Client: I have a 91-residue minibinder designed against a Toprim domain-containing protein from a Candidatus Woesearchaeota archaeon. How does it sit?

Target: MNQEEKEVVKEVYEAIDKLKDLPVIVEGKKDKKALEAIGFKKVITLNKALYKVCEEISDKKVMILTDLDKEGKQIYGRLKKDLNKRGVLVDDKLRNLLFRTSLRQIEGLTHYLDKLDEL

Starting design: SLEEDEEELFELLEEGEDIMGPKMTSIRRQALLMEDPAKDFKKVKKSLKKLKKSASAKDKKLIDKMIKILERMIKEAEAEEAEAGGEEGSQ

The two are predicted to dock like this:
């Protein structure tokens, strides 16, 4: 790992500290476990069709952390569009930082961060 | 209810991802993107039947559980559409 990526990871930890009380939408239970392990308080999994998930969101602001691959970006785009139509703001600060890392599967976030702390 | 069946379906799809890997992941994501329940449940069912053809005997049983739930969901969705369409005339 180069010095530039180590600095981005520090920004990721700082962002998590600031954002961990904000609700976050993830794809599945493994993603939820990873995020809870690093301190996220309210993690919402996608356990029904996206339009129904969006109907159930009562929060004014959320984060979306679906996987950062092509299909995960498609799910993100649909969620953001539907949430914005319902007046729910989507905070992208953490997601944008994660794109600057090599991480693409959210379930691996905790392990990714732990490995970097060992270095 | 349809809500309970959908929840059970997504639990089984996630279990299937752990066991069968990327092809089940793709089907689960297809289900997340559903917008028209009656038609889109049938598409998910078709994808599961295709996967079943190459599945092991154990995995076929899990896929059959998913298909059975989808068949209940399709019937419920079609019944709801028939009630709405009946007020406008049918066929």
């Amino acid at each position: 790992m180069n010095q530039e990526e180590k600095e981005v990871v520090k920004e990721v930890y700082e962002a998590i500290d600031k954002l961990k009380d904000l609700p976050v939408i993830v794809e599945g239970k493994k993603d939820k476990k990873a995020l809870e392990a690093i301190g996220f308080k309210k993690v919402i999994t996608l356990n029904k069709a996206l339009y129904k998930v969006c109907e159930e969101i009562s929060d004014k602001k959320v984060m979306i952390l679906t996987d950062l691959d092509k299909e995960g970006k498609q799910i993100y785009g649909r969620l953001k569009k539907d949430l914005n139509k319902r007046g729910v703001l989507v905070d992208d600060k953490l997601r944008n930082l994660l794109f600057r890392t090599s991480l693409r599967q959210i379930e691996g976030l905790t392990h990714y961060l732990d490995k970097l702390d060992e270095l | 209810s349809l809500e309970e069946d959908e929840e059970e379906l997504f639990e089984l799809l996630e279990e299937g991802e752990d066991i069968m890997g990327p092809k089940m992941t793709s089907i689960r994501r297809q289900a997340l993107l559903m917008e028209d329940p009656a038609k889109d449940f049938k598409k998910v069912k078709k994808s599961l039947k295709k996967l079943k053809k190459s599945a092991s005997a154990k995995d076929k049983k899990l896929i059959d559980k998913m298909i059975k739930i989808l068949e209940r969901m399709i019937k419920e969705a079609e019944a709801e559409e028939a009630e709405a369409g009946g007020e406008e005339g049918s066929q």

Consultant: The binder's first helix runs past the target's Lys29, Lys30, Asn47, Lys48 and Lys52. Its second helix and the following loop meet the target's Glu27, Leu46, Leu50, Glu71, Ile75 and Arg78. All structures and binding changes here are computed from modelled interfaces, not measured.

Client: Binder Glu6 forms a salt bridge with target Lys52, and binder Ser26 grazes target Glu71. If we make Glu6 to Gln and Ser26 to Phe, do we lose affinity?

Consultant: Yes, predicted affinity falls. Gln6 keeps its hydrogen bond to the backbone of target Ala49 but loses Lys52, and Phe26 finds no lasting partner. The lost charge pair may matter, though either mutation could be responsible.

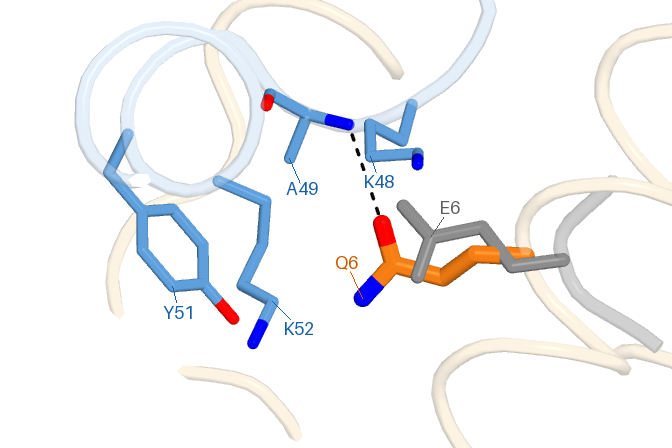
Glu6 to Gln near Lys48, Ala49 and Lys52, with the old side chain gray, the new one orange and target residues blue. In every panel, a dashed line is a polar contact in that particular model; only those that persist from model to model count as bonds in the text.

Client: Binder Arg28 hydrogen-bonds to the backbone of target Glu27 and Leu46. Is the Arg28 to Glu mutant going to bind worse?

Consultant: Yes, far worse in the prediction. Glu28 makes no stable contact, probably because a carboxylate cannot donate hydrogen bonds to backbone carbonyls as arginine can.

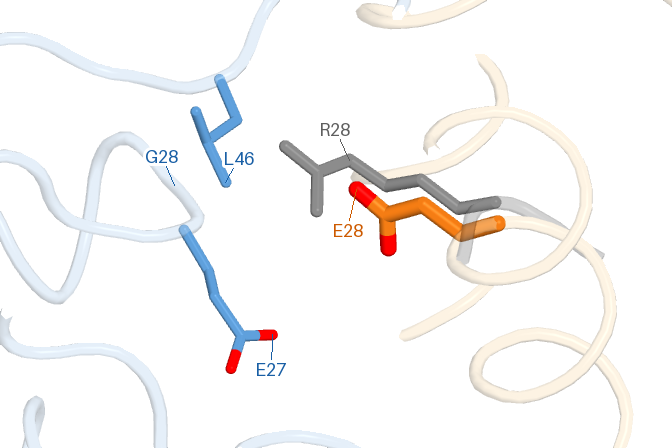
Arg28 to Glu beside target Glu27 and Leu46.

Client: Binder Glu7 only brushes target Asn47. Is my colleague right that Glu7 to Leu binds more poorly?

Consultant: No, it is predicted to bind more strongly and becomes the running best. Leu7 rests against Asn47. That packing may help, as may removing a charge with no partner.

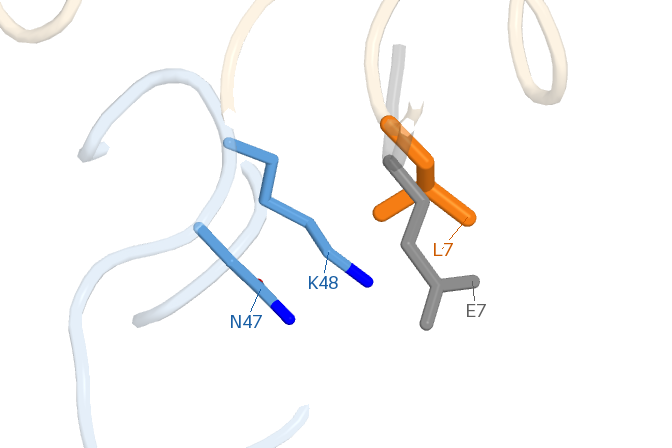
Glu7 to Leu beside target Asn47 and Lys48.

Client: Glu83, in the binder's fourth helix, has no regular target contact. Is binding worse or better with Glu83 to Ala?

Consultant: Neither; the prediction is about unchanged, and Glu83 stays. Alanine also lies clear of the target.

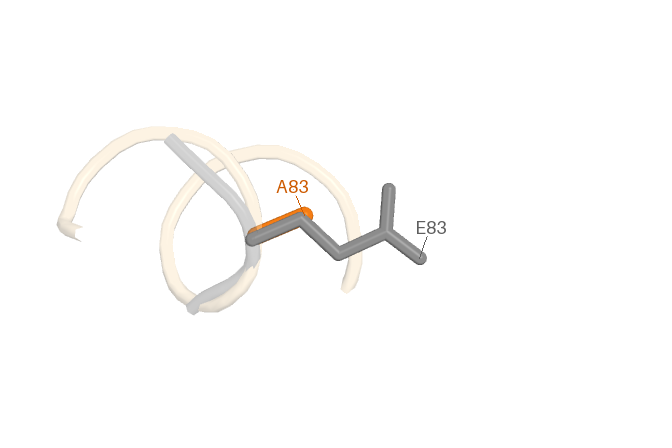
Glu83 to Ala, with no target residue close enough to draw.

Client: Binder Leu33, in the second helix, packs against target Gln74, Ile75 and Arg78. Does Leu33 to Glu cost affinity?

Consultant: No, predicted affinity holds, though without a gain Leu33 stays. Glu33 only skims target Leu50 and Arg78. Binder Arg29 shifts toward target Gln74 and binder Met34 settles against target Ala49, which may offset the lost packing.

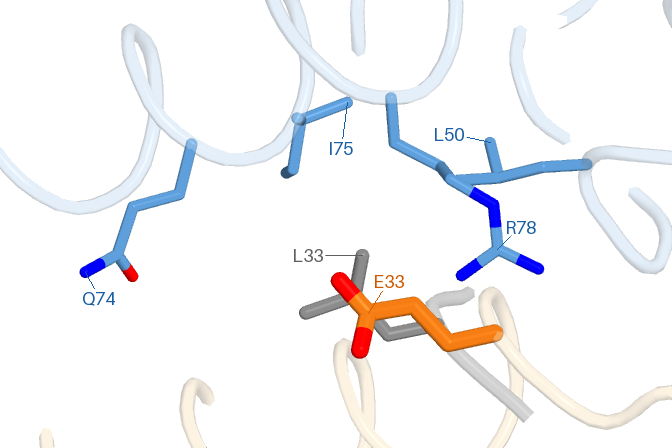
Leu33 to Glu among target Leu50, Gln74, Ile75 and Arg78.

Client: Binder Glu14 lies against target Gly28 and Lys29, hydrogen-bonding to the latter's backbone. Binder Arg29 forms salt bridges with target Glu27, Asp67, Asp69 and Glu71. Will Glu14 to Gln with Arg29 to Lys bind worse?

Consultant: Yes, the modelled binding is much worse. Gln14 hardly reaches the target. The new lysine gains a hydrogen bond to target Gln74 but forms none of those salt bridges, and binder Arg28 loses target Leu46. The blame cannot be assigned to either mutation alone.

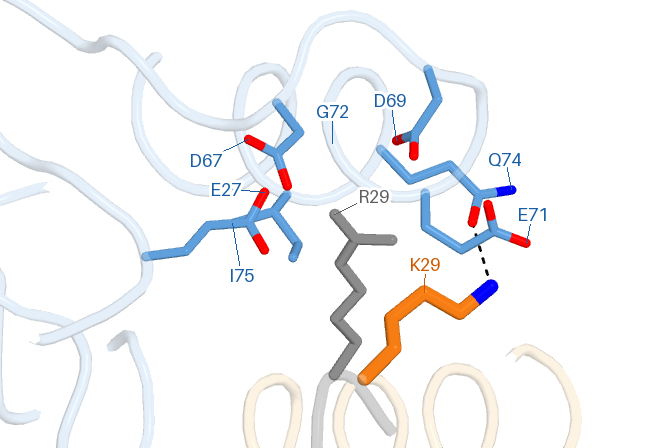
Arg29 to Lys near target Glu27, Asp67, Asp69, Glu71 and Gln74.

Client: At those same sites, my colleague expects Glu14 to Gln with Arg29 to His to trail the running best. Your opinion?

Consultant: The prediction agrees, though the drop is smaller. Gln14 again makes little contact, and His29 retains only packing against target Ile75. Both mutants share Gln14, so histidine seems less harmful than lysine here. Positive charge alone apparently cannot replace arginine.

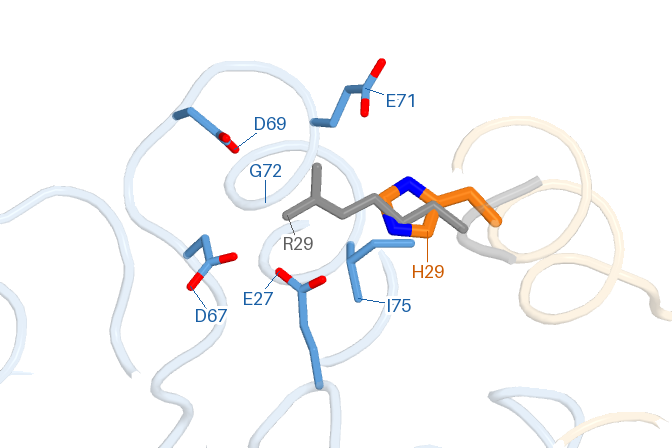
Arg29 to His near target Glu27, Glu71 and Ile75.

Client: Back to binder Arg28 and its bonds to the target backbone: is binding worse or better with Arg28 to Asn?

Consultant: Much worse, as computed. Asn28 loses hold of target Glu27 and Leu46. Its amide can donate hydrogen bonds but is probably too short to reach.

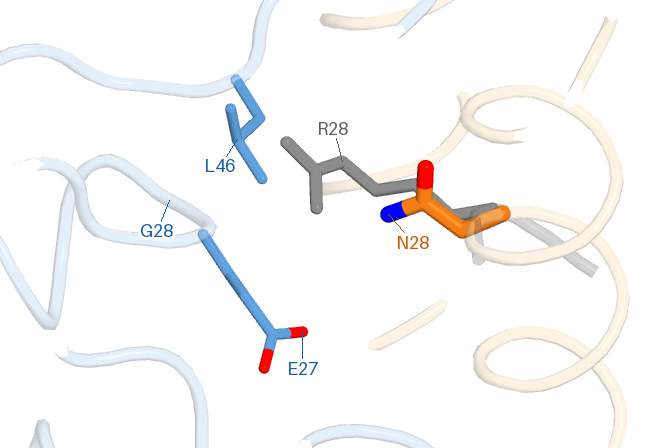
Arg28 to Asn beside target Glu27 and Leu46.

Client: Binder Leu7 rests on target Asn47. If we make Leu7 to Tyr, do we lose affinity?

Consultant: No, predicted affinity is kept, and Leu7 stays. Tyr7 has no consistent target contact, so the earlier gain may owe more to removing glutamate than to packing on Asn47.

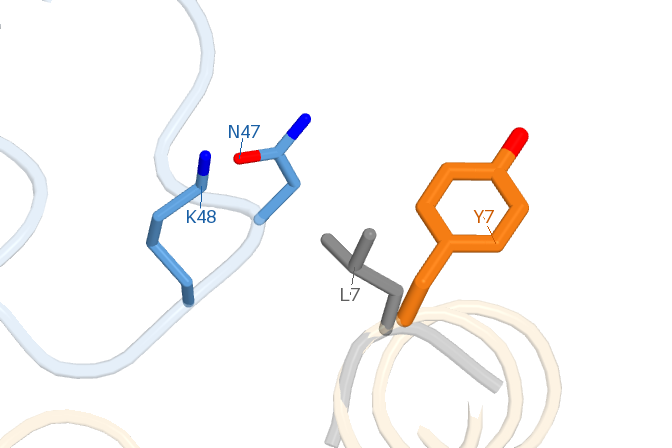
Leu7 to Tyr beside target Asn47 and Lys48.

Client: Met34, in the binder loop after the second helix, grazes target Ala49 and Tyr51. Is Met34 to Val going to bind worse?

Consultant: No, it is predicted to bind better and becomes the running best. Val34 touches the same residues just as lightly, so the contacts do not explain the gain.

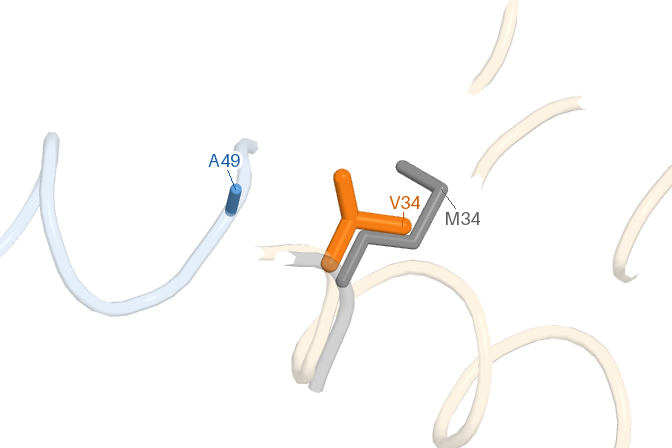
Met34 to Val beside target Ala49.

Client: Glu87 and Gly89, in the binder's tail, have no stable target contact. Is it true that Glu87 to Gly with Gly89 to Ser binds more poorly?

Consultant: No, predicted binding is comparable, and neither is kept. Both stay off the target. Binder Glu6 loses its packing on target Lys52, at no evident cost.

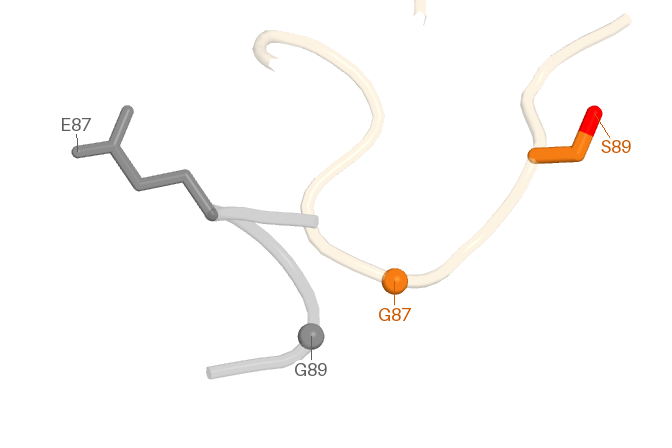
Glu87 to Gly and Gly89 to Ser, with the old binder laid onto the new pose and no target residue close enough to draw.

Client: What about Arg28 to Ser, at the binder position that bonds to target Glu27 and Leu46: worse or better?

Consultant: Far worse in the model. Ser28 contacts neither, and binder Ser26 loses a hydrogen bond to target Glu71. With the glutamate and asparagine results, this suggests a need for both reach and hydrogen-bond donors.

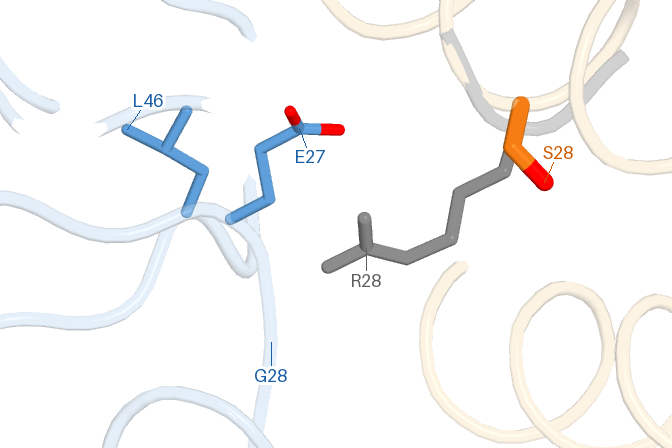
Arg28 to Ser beside target Glu27 and Leu46.

Client: Binder Glu14 bonds to the backbone of target Lys29. If we make Glu14 to Asp, does affinity drop?

Consultant: No, it is predicted to stay about level, and Glu14 remains. The shorter Asp14 loses that bond and merely brushes Lys29. Negative charge near the target's lysines may matter more than the exact contact.

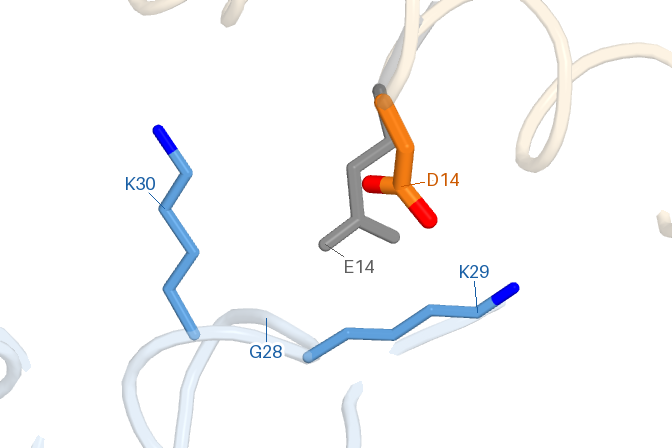
Glu14 to Asp near target Gly28, Lys29 and Lys30.

Client: In the running best, binder Leu33 leans on target Ile75 and Arg78. Will Leu33 to Ala bind worse?

Consultant: Yes, worse by prediction. Ala33 has only a backbone hydrogen bond to Arg78, and binder Leu32 loses Ile75. Alanine probably leaves this patch uncovered, without the compensating shifts seen with glutamate.

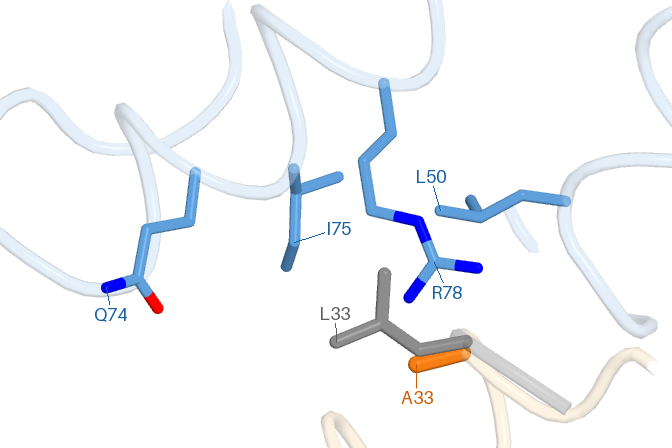
Leu33 to Ala near target Leu50, Ile75 and Arg78.

Client: My colleague thinks Leu33 to Arg, at that patch, with Val44 to Ile, away from the target in the binder's third helix, binds more poorly. Is that so?

Consultant: Yes, the prediction supports your colleague. Arg33 trades its packing for a hydrogen bond to target Gln74, while Ile44 stays clear. Binder Arg28 loses target Glu27, and binder Leu32 loses target Ile75. Positive charge beside target Arg78 is a plausible cause, though the mutations are not separated.

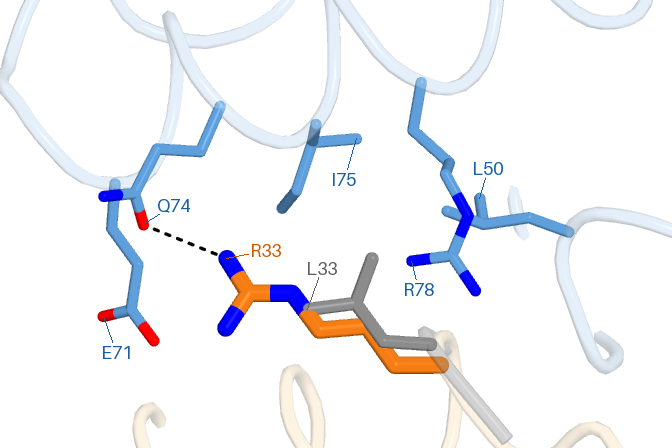
Leu33 to Arg near target Gln74, Ile75 and Arg78.

Client: Gly85, in the binder's fourth helix, does not engage the target. Is binding worse or better with Gly85 to Glu?

Consultant: Neither, as modelled, so Gly85 stays. Glu85 finds no target partner either.

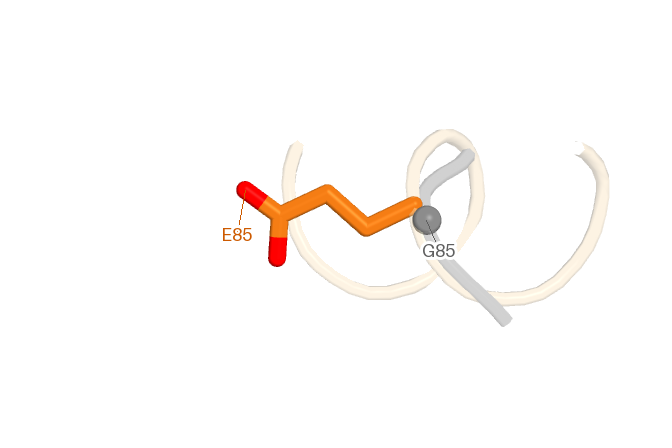
Gly85 to Glu, with no target residue close enough to draw.

Client: Binder Leu33 lies on target Ile75 and Arg78, and binder Glu35 forms a salt bridge with that arginine. If we make Leu33 to Phe and Glu35 to Asp, do we lose affinity?

Consultant: No, we gain predicted affinity, and this becomes the running best. Phe33 keeps both contacts and adds target Leu50, while Asp35 preserves the salt bridge. The gain comes even though binder Arg29 loses target Asp67 and Asp69. The ring may fill the patch better, but the credit belongs to the pair.

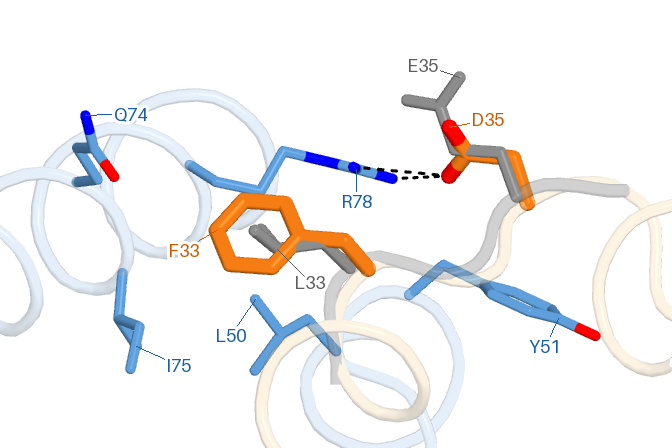
Leu33 to Phe and Glu35 to Asp near target Leu50, Ile75 and Arg78.

Client: Binder Glu11 forms a salt bridge with target Lys29, whose backbone binder Glu14 engages. Is Glu11 to Asp with Glu14 to Ile going to bind worse?

Consultant: Yes, far worse in the prediction. Asp11 scarcely reaches Lys29, and Ile14 has no lasting contact. Binder Asp18 loses target Lys30, and binder Arg28 loses its backbone bonds. Shortening one acid and removing another probably loosens this whole edge.

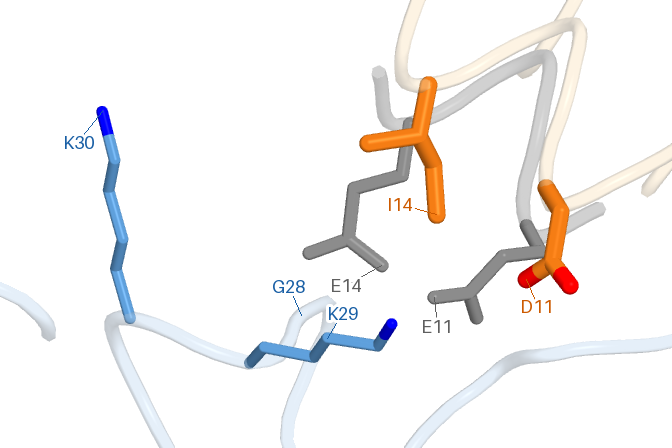
Glu14 to Ile and Glu11 to Asp near target Gly28, Lys29 and Lys30.

Client: Which design is best overall?

Consultant: The one carrying Glu7 to Leu, Leu33 to Phe, Met34 to Val and Glu35 to Asp. It is predicted to bind far better than the start, with a confidently modelled interface.

Final design: SLEEDELELFELLEEGEDIMGPKMTSIRRQALFVDDPAKDFKKVKKSLKKLKKSASAKDKKLIDKMIKILERMIKEAEAEEAEAGGEEGSQ

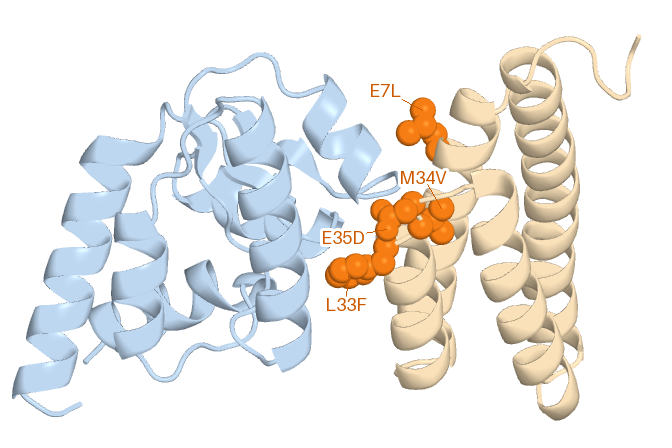
The final complex, with the target pale blue, the binder pale orange and side chains that differ from the start as orange spheres.

Client: What does this target want from a binder?

Consultant: The predictions most clearly favor arginine at binder position 28, reaching the backbone of target Glu27 and Leu46. They also favor acids along the first helix: Glu6 for target Lys52, Glu11 and an acid at 14 for target Lys29, and Asp18 for target Lys30. Binder Phe10 and Leu32, never varied, supply packing, while Arg29 ends up against target Glu71 and Gln74.

The preferred design puts Phe33 over target Leu50, Ile75 and Arg78, with Asp35 pairing with that arginine, valine at 34 and an uncharged residue at 7. Changes near the binder's tail make little predicted difference. Avoid replacing Arg28 or using alanine at 33. On the weaker evidence of paired mutations, also avoid arginine at 33, lysine or histidine at 29, and neutralizing positions 6 or 14.